Substitutions in a minibinder against a DeoR/GlpR family regulator

The target is a DNA-binding transcriptional regulator of sugar metabolism, DeoR/GlpR family, from Actinomycetes.

Target sequence: MIPLERRRRILSVLEERGTARISELCELLDVSHMTVRRDIGALEELGRVASVPGGVSLPARLVLDQSHAVKEGIRQEEKTAIAQQAASMVGPGELVLLDAGTTTLALARALADRADLTFITNDLAIATYLSEHAASEELYLAAGKVDRANLSTEGAQTAAAIAEYNIDIAFLSTSSFDLRGLSVPTEAKKVVKRAIVENSTRTVLLTDSSKYGKVADLRAARLSELDAVITDSGLPEPARTAIAQQDVPLVLVDVPSPRSAASPSASPQTPTAKVQP

Starting binder sequence: MSEKQLRFLFWAAKNYALRLYAAGEDLSRFDFSQYFQFVLSNGRHAVVTVEYDPDTNDVTVYVDDGDYIYVYTFNLDDDDDDYDYVVYRRDR

Predicted starting complex, target first:
């Protein structure tokens, strides 16, 4: 079977079944694991499939992003670990852009005690949090039309506001990315991502691994335009290798495994006497 | 490793060291090796270690990709954006 026919067959299996294990494809196609991985790699580079835990699937098409409220409650341990890693990369006295998102909100929390930083954001929750908690008095909110579901400003006014700044480091968030880059569902979101990339000395994507393999209609940035991607170790091994082969640095953070009922490990609880001010 | 990957790792380690230094932290007490799980194009992880010389305020970053060791030294009192490094073949 020639590679083109074999890849069409892989797509046909996924169209029928939704997902497939690598071992299942090896059996169906009577080929080695190496051959199947090579085919999946080629299809994934074209955005036709996505690596998932234990196998491969068709990419999920993102038409409408989840609300800020829903995203805030999802994958909090991953977001915290990613944010801690990102915070370690912020140098003294930098102008930091925090893109809209709940992962970048976790970073805002990790940076709140840094009195030496200047912040700019288009995220209303980040702006509110930093207004209430940041040691720094230097906070800018990029103006524009508010997307109430996402609690962010967007569109041409927001992009123009961002373009007024010489940003040292920007942290992007996304609801969808694959080997071809970040994608978004609307032009209003795209122009903001473009402005961030074009006006920042360094741009780092912060995303939990569940966002890999989701594709929206509009490509906002290629992975090669980013200075790094930081994600959790839930990213499947084939995706790690494929991303690392792009012109973008990839950093993984570990998240503790869910505890089983049979695990006797207790969280340490340090008794601390609270003293009055 | 690619030049872009090396420059990212050196930049990330430098920024972390500069942040701790500006905050008055004792850099000799920090272990940088646990902060970076960097994925190489062959799927393995690079090993990043950092040494601090308190007598000179020099910081040396070592990046080991399994075949080569890349070494970058900078001084905490001299904020230079130049990421010149030396390459050694990994031996033993």
């Amino acid at each position: 079977m020639i590679p083109l026919e074999r890849r069409r067959r892989i797509l046909s299996v996924l169209e029928e079944r939704g997902t497939a294990r690598i071992s299942e494809l090896c059996e169906l196609l009577d080929v080695s694991h190496m051959t199947v991985r090579r085919d999946i790699g080629a299809l994934e580079e074209l955005g036709r499939v996505a690596s998932v835990p234990g196998g491969v699937s068709l990419p999920a098409r993102l038409v409408l992003d989840q609300s800020h409220a829903v995203k805030e409650g999802i994958r909090q341990e991953e977001k915290t670990a990613i944010a801690q890693q990102a915070a370690s990369m912020v140098g003294p006295g930098e102008l930091v852009l925090l893109d809209a998102g709940t992962t970048t909100l976790a970073l805002a929390r990790a940076l709140a005690d840094r009195a030496d930083l200047t912040f700019i954001t288009n995220d209303l929750a980040i702006a509110t949090y930093l207004s209430e908690h940041a040691a720094s008095e230097e906070l800018y909110l990029a103006a524009g039309k508010v997307d109430r579901a996402n609690l962010s400003t967007e569109g041409a006014q927001t992009a123009a506001a961002i373009a007024e700044y010489n940003i040292d480091i920007a942290f992007l968030s996304t609801s969808s990315f694959d080997l071809r880059g970040l994608s978004v569902p609307t032009e209003a979101k795209k122009v903001v991502k473009r402005a961030i990339v074009e006006n920042s000395t360094r741009t780092v994507l912060l995303t939990d691994s569940s966002k890999y393999g989701k594709v929206a209609d509009l490509r906002a940035a290629r992975l090669s335009e980013l200075d790094a991607v930081i994600t959790d170790s839930g990213l499947p091994e084939p995706a790690r290798t494929a991303i690392a082969q792009q012109d973008v640095p990839l950093v993984l953070v570990d998240v503790p495994s869910p505890r089983s009922a049979a695990s006797p490990s207790a969280s340490p609880q340090t008794p601390t006497a609270k003293v009055q001010p | 490793m690619s030049e872009k990957q090396l420059r990212f790792l050196f930049w990330a380690a430098k920024n972390y060291a500069l942040r701790l230094y500006a905050a008055g932290e004792d850099l000799s007490r920090f272990d940088f090796s646990q902060y970076f799980q960097f994925v190489l194009s062959n799927g393995r992880h690079a090993v990043v270690t950092v040494e601090y010389d308190p007598d000179t305020n020099d910081v040396t970053v070592y990046v080991d990709d399994g075949d080569y060791i890349y070494v970058y030294t900078f001084n905490l009192d001299d904020d230079d954006d130049d990421y010149d490094y030396v390459v050694y073949r990994r031996d033993r």

All structures and outcomes described here are computed predictions, and none has been measured in an experiment.

1. The first mutant of the binder combines p.Arg19Leu and p.Phe38Ile. Arg19, in the first helix, lies against the like-charged target Arg114, while Phe38, in the first strand, touches target Pro249 and Leu250. Predicted binding holds steady versus the starting design, which is retained. Leu19 touches target Ser88 and Arg114, Ile38 keeps only Pro249, and binder Gln5 also reaches that proline. Relief of charge repulsion may offset the lost contact, or neither change may matter much.

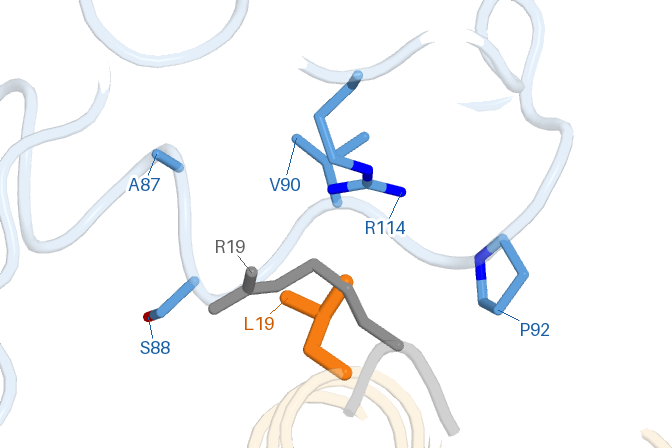
Binder p.Arg19Leu near target Ser88, Pro92 and Arg114, with the old side chain gray, the new one orange and target residues blue. Throughout, dashed lines are the polar contacts of just the one model drawn; a bond that most other predictions lack is treated as absent in the text.

2. The substitution p.Phe38Met replaces the ring resting on target Pro249 and Leu250 with a flexible hydrophobic chain. Computed affinity for the target is essentially unchanged, so the starting design stays. Met38 touches only Pro249, and binder Lys4 loses its hydrogen bond to the backbone of target Asp247. An aromatic ring appears to be dispensable at position 38.

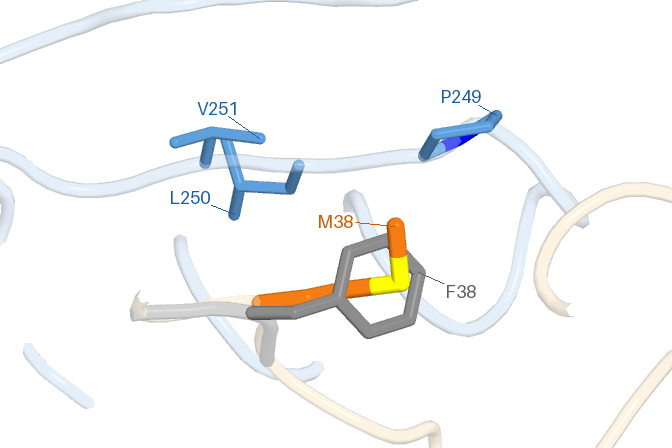
Binder p.Phe38Met beside target Pro249, Leu250 and Val251.

3. In the first helix, p.Ala22Tyr enlarges a small residue that sits against target Pro92. Under this substitution, modelled binding is about the same, and alanine is kept. Tyr22 meets the same proline and finds no other partner, which probably explains why the extra bulk brings no benefit.

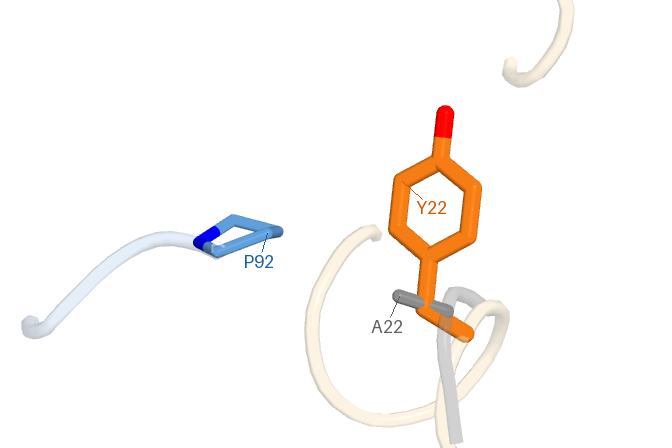
Binder p.Ala22Tyr beside target Pro92.

4. This mutant pairs p.Gln37Arg with p.Phe38Leu in the first strand. Gln37 touches target Leu252, pairs with it backbone to backbone, and hydrogen-bonds to target Asp254; Phe38 lies on target Pro249 and Leu250. The predicted consequence is strengthened binding, and the mutant becomes the best design so far. In a shifted pose, Arg37 keeps the Leu252 contacts and forms a salt bridge with Asp254, though it also approaches the positive target Arg240. Leu38 and binder Gln5 both touch Pro249. The salt bridge is a plausible contributor, but its effect cannot be separated from that of the smaller side chain at position 38.

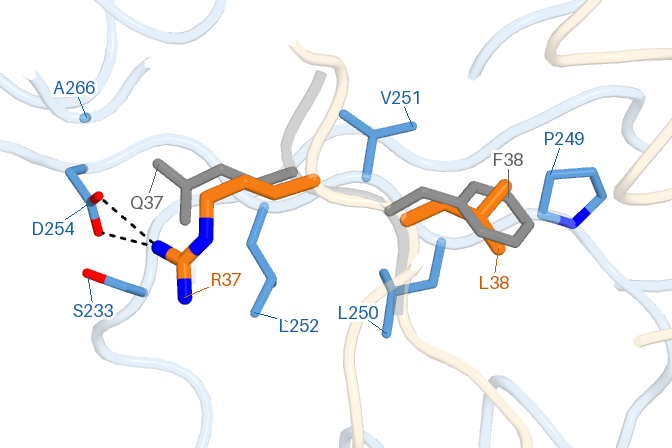
Binder p.Gln37Arg and p.Phe38Leu near target Pro249, Leu252 and Asp254, with the old binder laid onto the new pose.

5. The substitutions p.Ser33Gly and p.Glu51Met fall in a loop and the second strand, respectively. Ser33 only grazes target Gln269, and Glu51 has no lasting contact with the target. Following these changes, the binder is predicted to bind more weakly than the best design so far, and both are dropped. The pose moves, but neither new residue engages the target, so the contacts do not explain the loss.

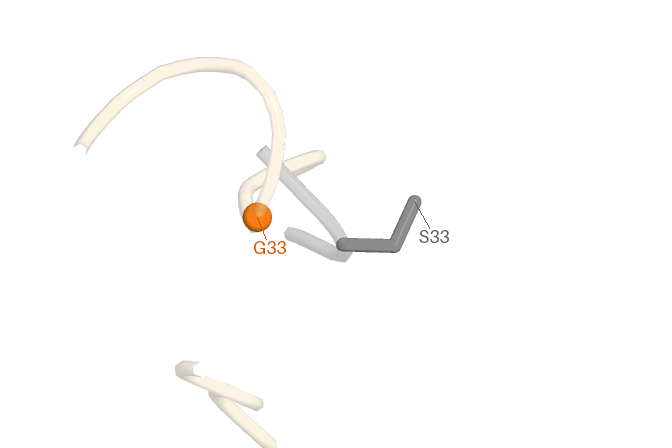
Binder p.Ser33Gly, with the old binder laid onto the new pose and no target residue close enough to draw.

6. Here p.Leu18Ala and p.Leu38Arg replace leucines that rest on target Pro92 and Pro249, respectively. Predicted binding deteriorates sharply versus the best design so far, and both leucines stay. Ala18 no longer holds a contact. Arg38 leaves Pro249, comes near the like-charged target Arg240, and takes over the backbone bond to target Leu252 from binder Arg37. In the altered pose, binder Val39 also loses touch with Arg240. Lost hydrophobic packing, charge repulsion and a slipped strand pairing could all contribute, and neither substitution can be blamed alone.

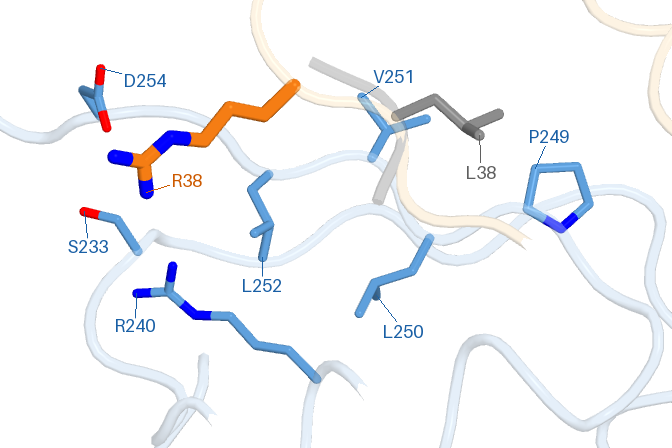
Binder p.Leu38Arg near target Arg240, Pro249 and Leu252.

7. In the third strand, p.Asp64Gly removes an acidic side chain that has no stable partner on the target. Computed affinity after this substitution is about level with that of the best design so far, and Asp64 is retained. Although the pose shifts, Gly64 makes no lasting contact either, suggesting that this position contributes little to the interface.

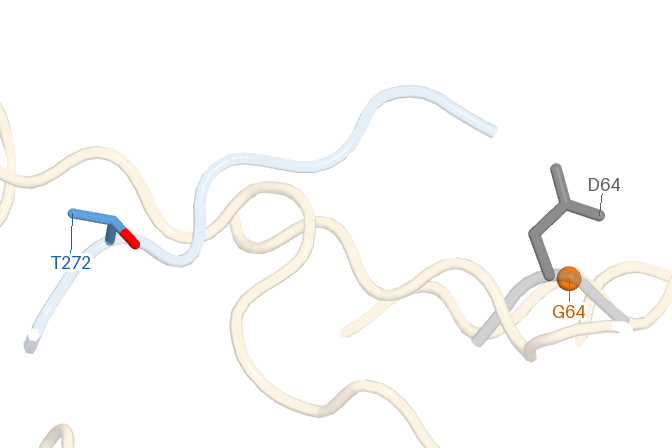
Binder p.Asp64Gly with target Thr272.

8. This mutant carries p.Tyr16Glu and p.Arg89Leu. Binder Tyr16, in the first helix, leans on target Ser88, while binder Arg89, in the fifth strand, has no regular target contact. Under the pair, predicted binding is largely unaffected, and neither is carried forward. The binder repositions, with Glu16 still touching Ser88 and Leu89 unengaged. The contact with this small polar residue apparently does not require a ring.

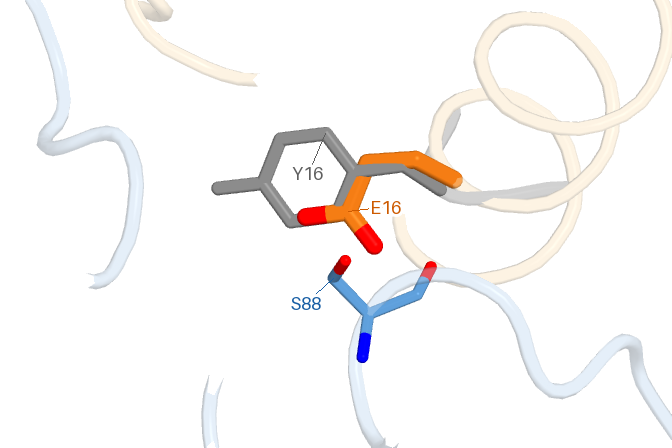
Binder p.Tyr16Glu beside target Ser88.

9. The substitution p.Tyr35Ile changes a first-strand residue that only brushes target Gln85. The modelled consequence is stronger binding, making this mutant the best design so far. The pose adjusts, and the backbone of Ile35 now hydrogen-bonds to Gln85. Because the bond comes from the main chain, the side chain probably acts indirectly: β-branched isoleucine favors strand geometry and may help present the backbone to the target.

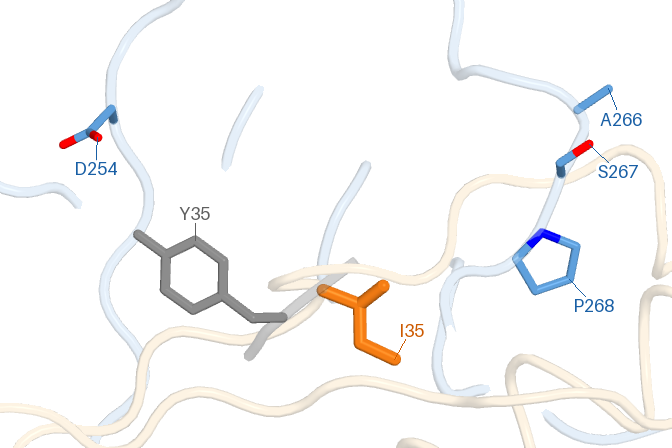
Binder p.Tyr35Ile with target Asp254, Ala266, Ser267 and Pro268.

10. Further along that strand, p.Val39Met replaces a valine that nestles among target Arg240, Ala244, Leu250 and Leu252 and pairs with the Leu250 backbone. Following the substitution, the binder is expected to bind more weakly, so valine stays. Met39 keeps the backbone bond but loses Ala244, and in the shifted pose binder Arg37 no longer packs against Leu252. The site seems to suit a short, branched side chain better than a long, flexible one.

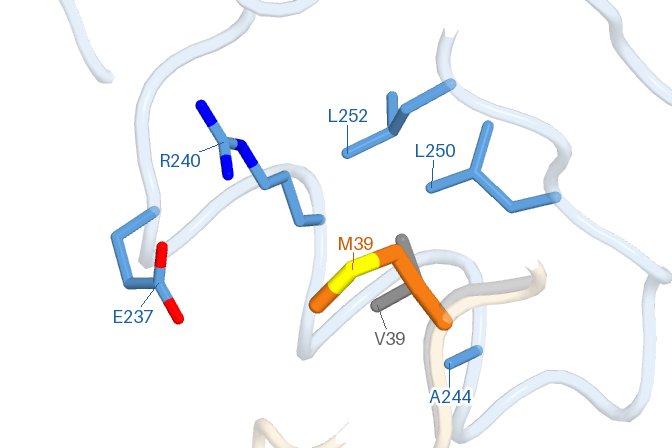
Binder p.Val39Met among target Arg240, Ala244, Leu250 and Leu252.

11. The substitutions p.Arg29Tyr and p.Arg92His replace binder loop arginines, neither of which is in sustained contact with the target. Computed binding deteriorates versus the best design so far, and the mutant is set aside. Tyr29 and His92 also lack steady partners, so the contacts offer no explanation and do not show which substitution is responsible.

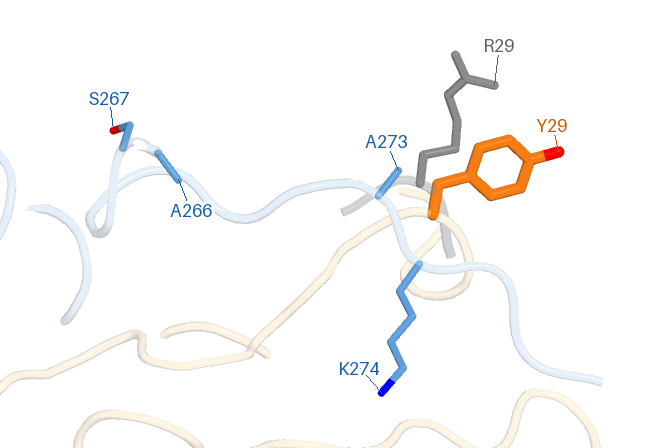
Binder p.Arg29Tyr with target Ala266, Ser267, Ala273 and Lys274.

12. This mutant joins p.Arg29Phe to p.Arg37Met. Arg29 has no stable contact, whereas Arg37 pairs with target Leu252, forms the salt bridge to target Asp254 and sits near target Arg240. Predicted affinity afterward is roughly unchanged, and both arginines are kept. Met37 retains the packing and backbone bond with Leu252 but sheds both charge interactions. As the pose moves, Phe29 grazes target Val275 and binder Arg19 gains a hydrogen bond to the backbone of target Ser88. The salt bridge thus looks dispensable, perhaps because repulsion from Arg240 disappears with it or because the new contacts compensate.

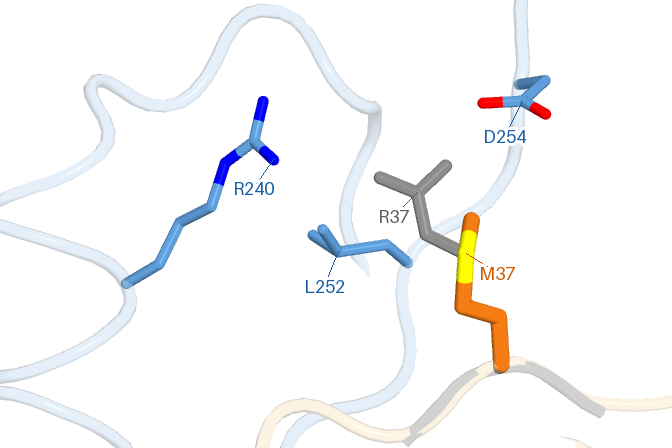
Binder p.Arg37Met near target Arg240, Leu252 and Asp254.

13. On its own, p.Arg29Asn puts a small neutral side chain in place of the unengaged loop arginine. Under this substitution, modelled binding is much like that of the best design so far, which stays. Asn29 makes only glancing contact with target Lys274, so a positive charge at this position seems unnecessary.

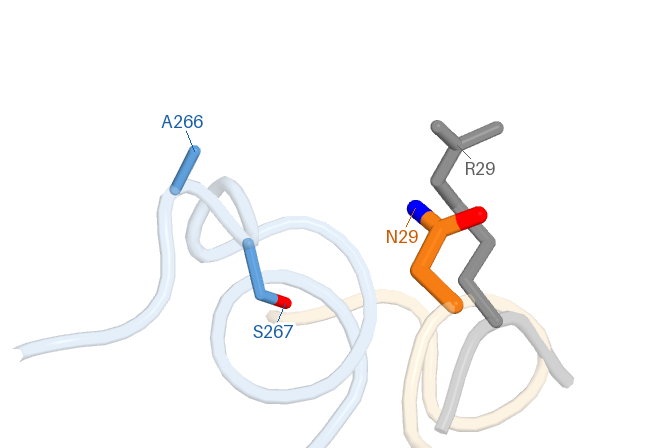
Binder p.Arg29Asn with target Ala266 and Ser267.

14. The substitutions p.Phe8Met and p.Phe32Met come together. Phe8, in the first helix, sits among target Met89, Ala228, Pro249 and Val251, while the loop residue Phe32 has no consistent target contact. The predicted consequence is preserved binding, and neither substitution is adopted. In a shifted pose, Met8 touches only Ala228 and Pro249, and Met32 stays unengaged. Methionine may cover enough of this hydrophobic patch to stand in for the ring.

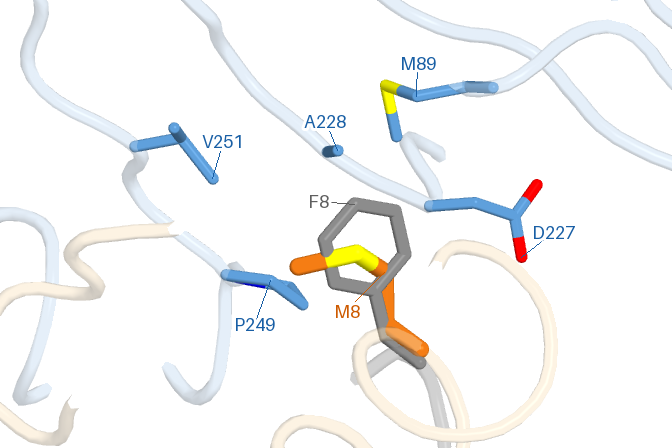
Binder p.Phe8Met among target Met89, Ala228, Pro249 and Val251.

15. This mutant combines p.Tyr16Ile and p.Phe36Tyr. Tyr16 touches target Ser88, and Phe36, in the first strand, lies against target Gln85 and Met89. Following these changes, the binder is predicted to bind more weakly, and both are discarded. Ile16 still touches Ser88, while Tyr36 keeps the ring's contacts and adds a hydrogen bond to Ser88. Burying the hydroxyl may cost more than that bond returns. The earlier tolerance of glutamate at position 16 points toward position 36, but isoleucine could have a cost of its own.

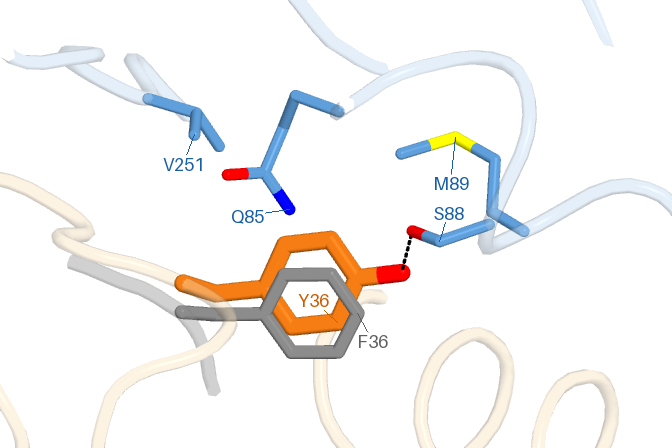
Binder p.Phe36Tyr near target Gln85, Ser88 and Met89.

16. At the binder's C terminus, p.Arg92Tyr replaces a residue with no lasting target contact. Computed binding holds steady versus the best design so far, and arginine is retained. Tyr92 finds no partner either. Since the arginines at binder positions 29 and 92 can each be replaced singly, the loss in mutant 11 remains unexplained.

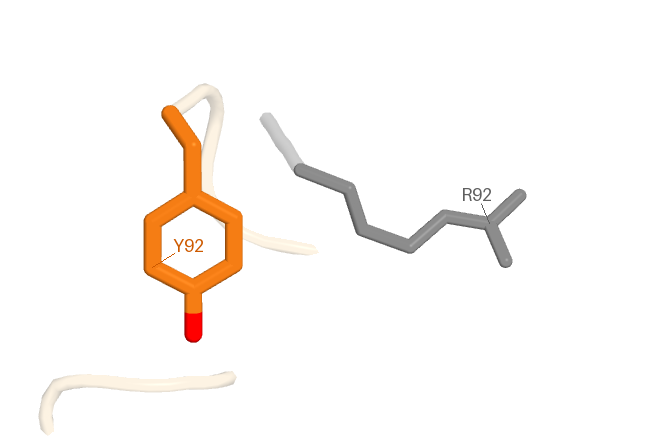
Binder p.Arg92Tyr, with the old binder laid onto the new pose and no target residue near enough to draw.

The best design overall is mutant 9, which carries p.Tyr35Ile, p.Gln37Arg and p.Phe38Leu. It is predicted to bind far better than the starting design, and its interface is modelled with confidence.

Final binder sequence: MSEKQLRFLFWAAKNYALRLYAAGEDLSRFDFSQIFRLVLSNGRHAVVTVEYDPDTNDVTVYVDDGDYIYVYTFNLDDDDDDYDYVVYRRDR

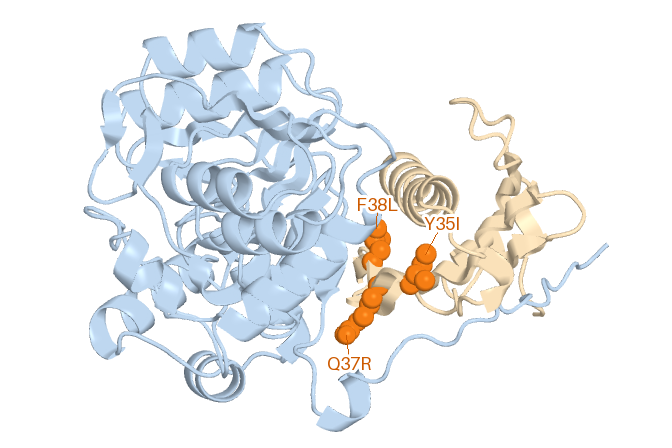
The whole final complex, with the target pale blue, the binder pale orange and side chains that differ from the start as orange spheres.

The predictions favor a binder that pairs a strand with the target and lays a helix alongside. In the strand, binder residues 37 and 39 bond backbone to backbone with target Leu252 and Leu250, flanked by hydrogen bonds from the backbones of binder Ile35 and Ser41 to target Gln85 and Gln245. The favored side chains are isoleucine at 35, probably phenylalanine at 36, a hydrophobic residue such as leucine at 38, and compact valine at 39. Arginine at 37 reaches target Asp254, although methionine appears tolerable.

In the helix, binder Lys4 bonds to the backbones of target Ser224, Leu226 and Asp247, Trp11 rests on target Met89, Ile169 and Arg202, and Asn15 bonds to the Met89 backbone; alternatives to these are untested. The models also favor keeping a large hydrophobic residue at binder position 8 and leucine at 18, against target Pro92, while positions 16, 19 and 22 seem more permissive. They disfavor methionine at 39, tyrosine at 36 together with isoleucine at 16 and, most strongly, arginine at 38 together with alanine at 18. Changes away from the interface can also lower predicted binding, so they should not be assumed harmless.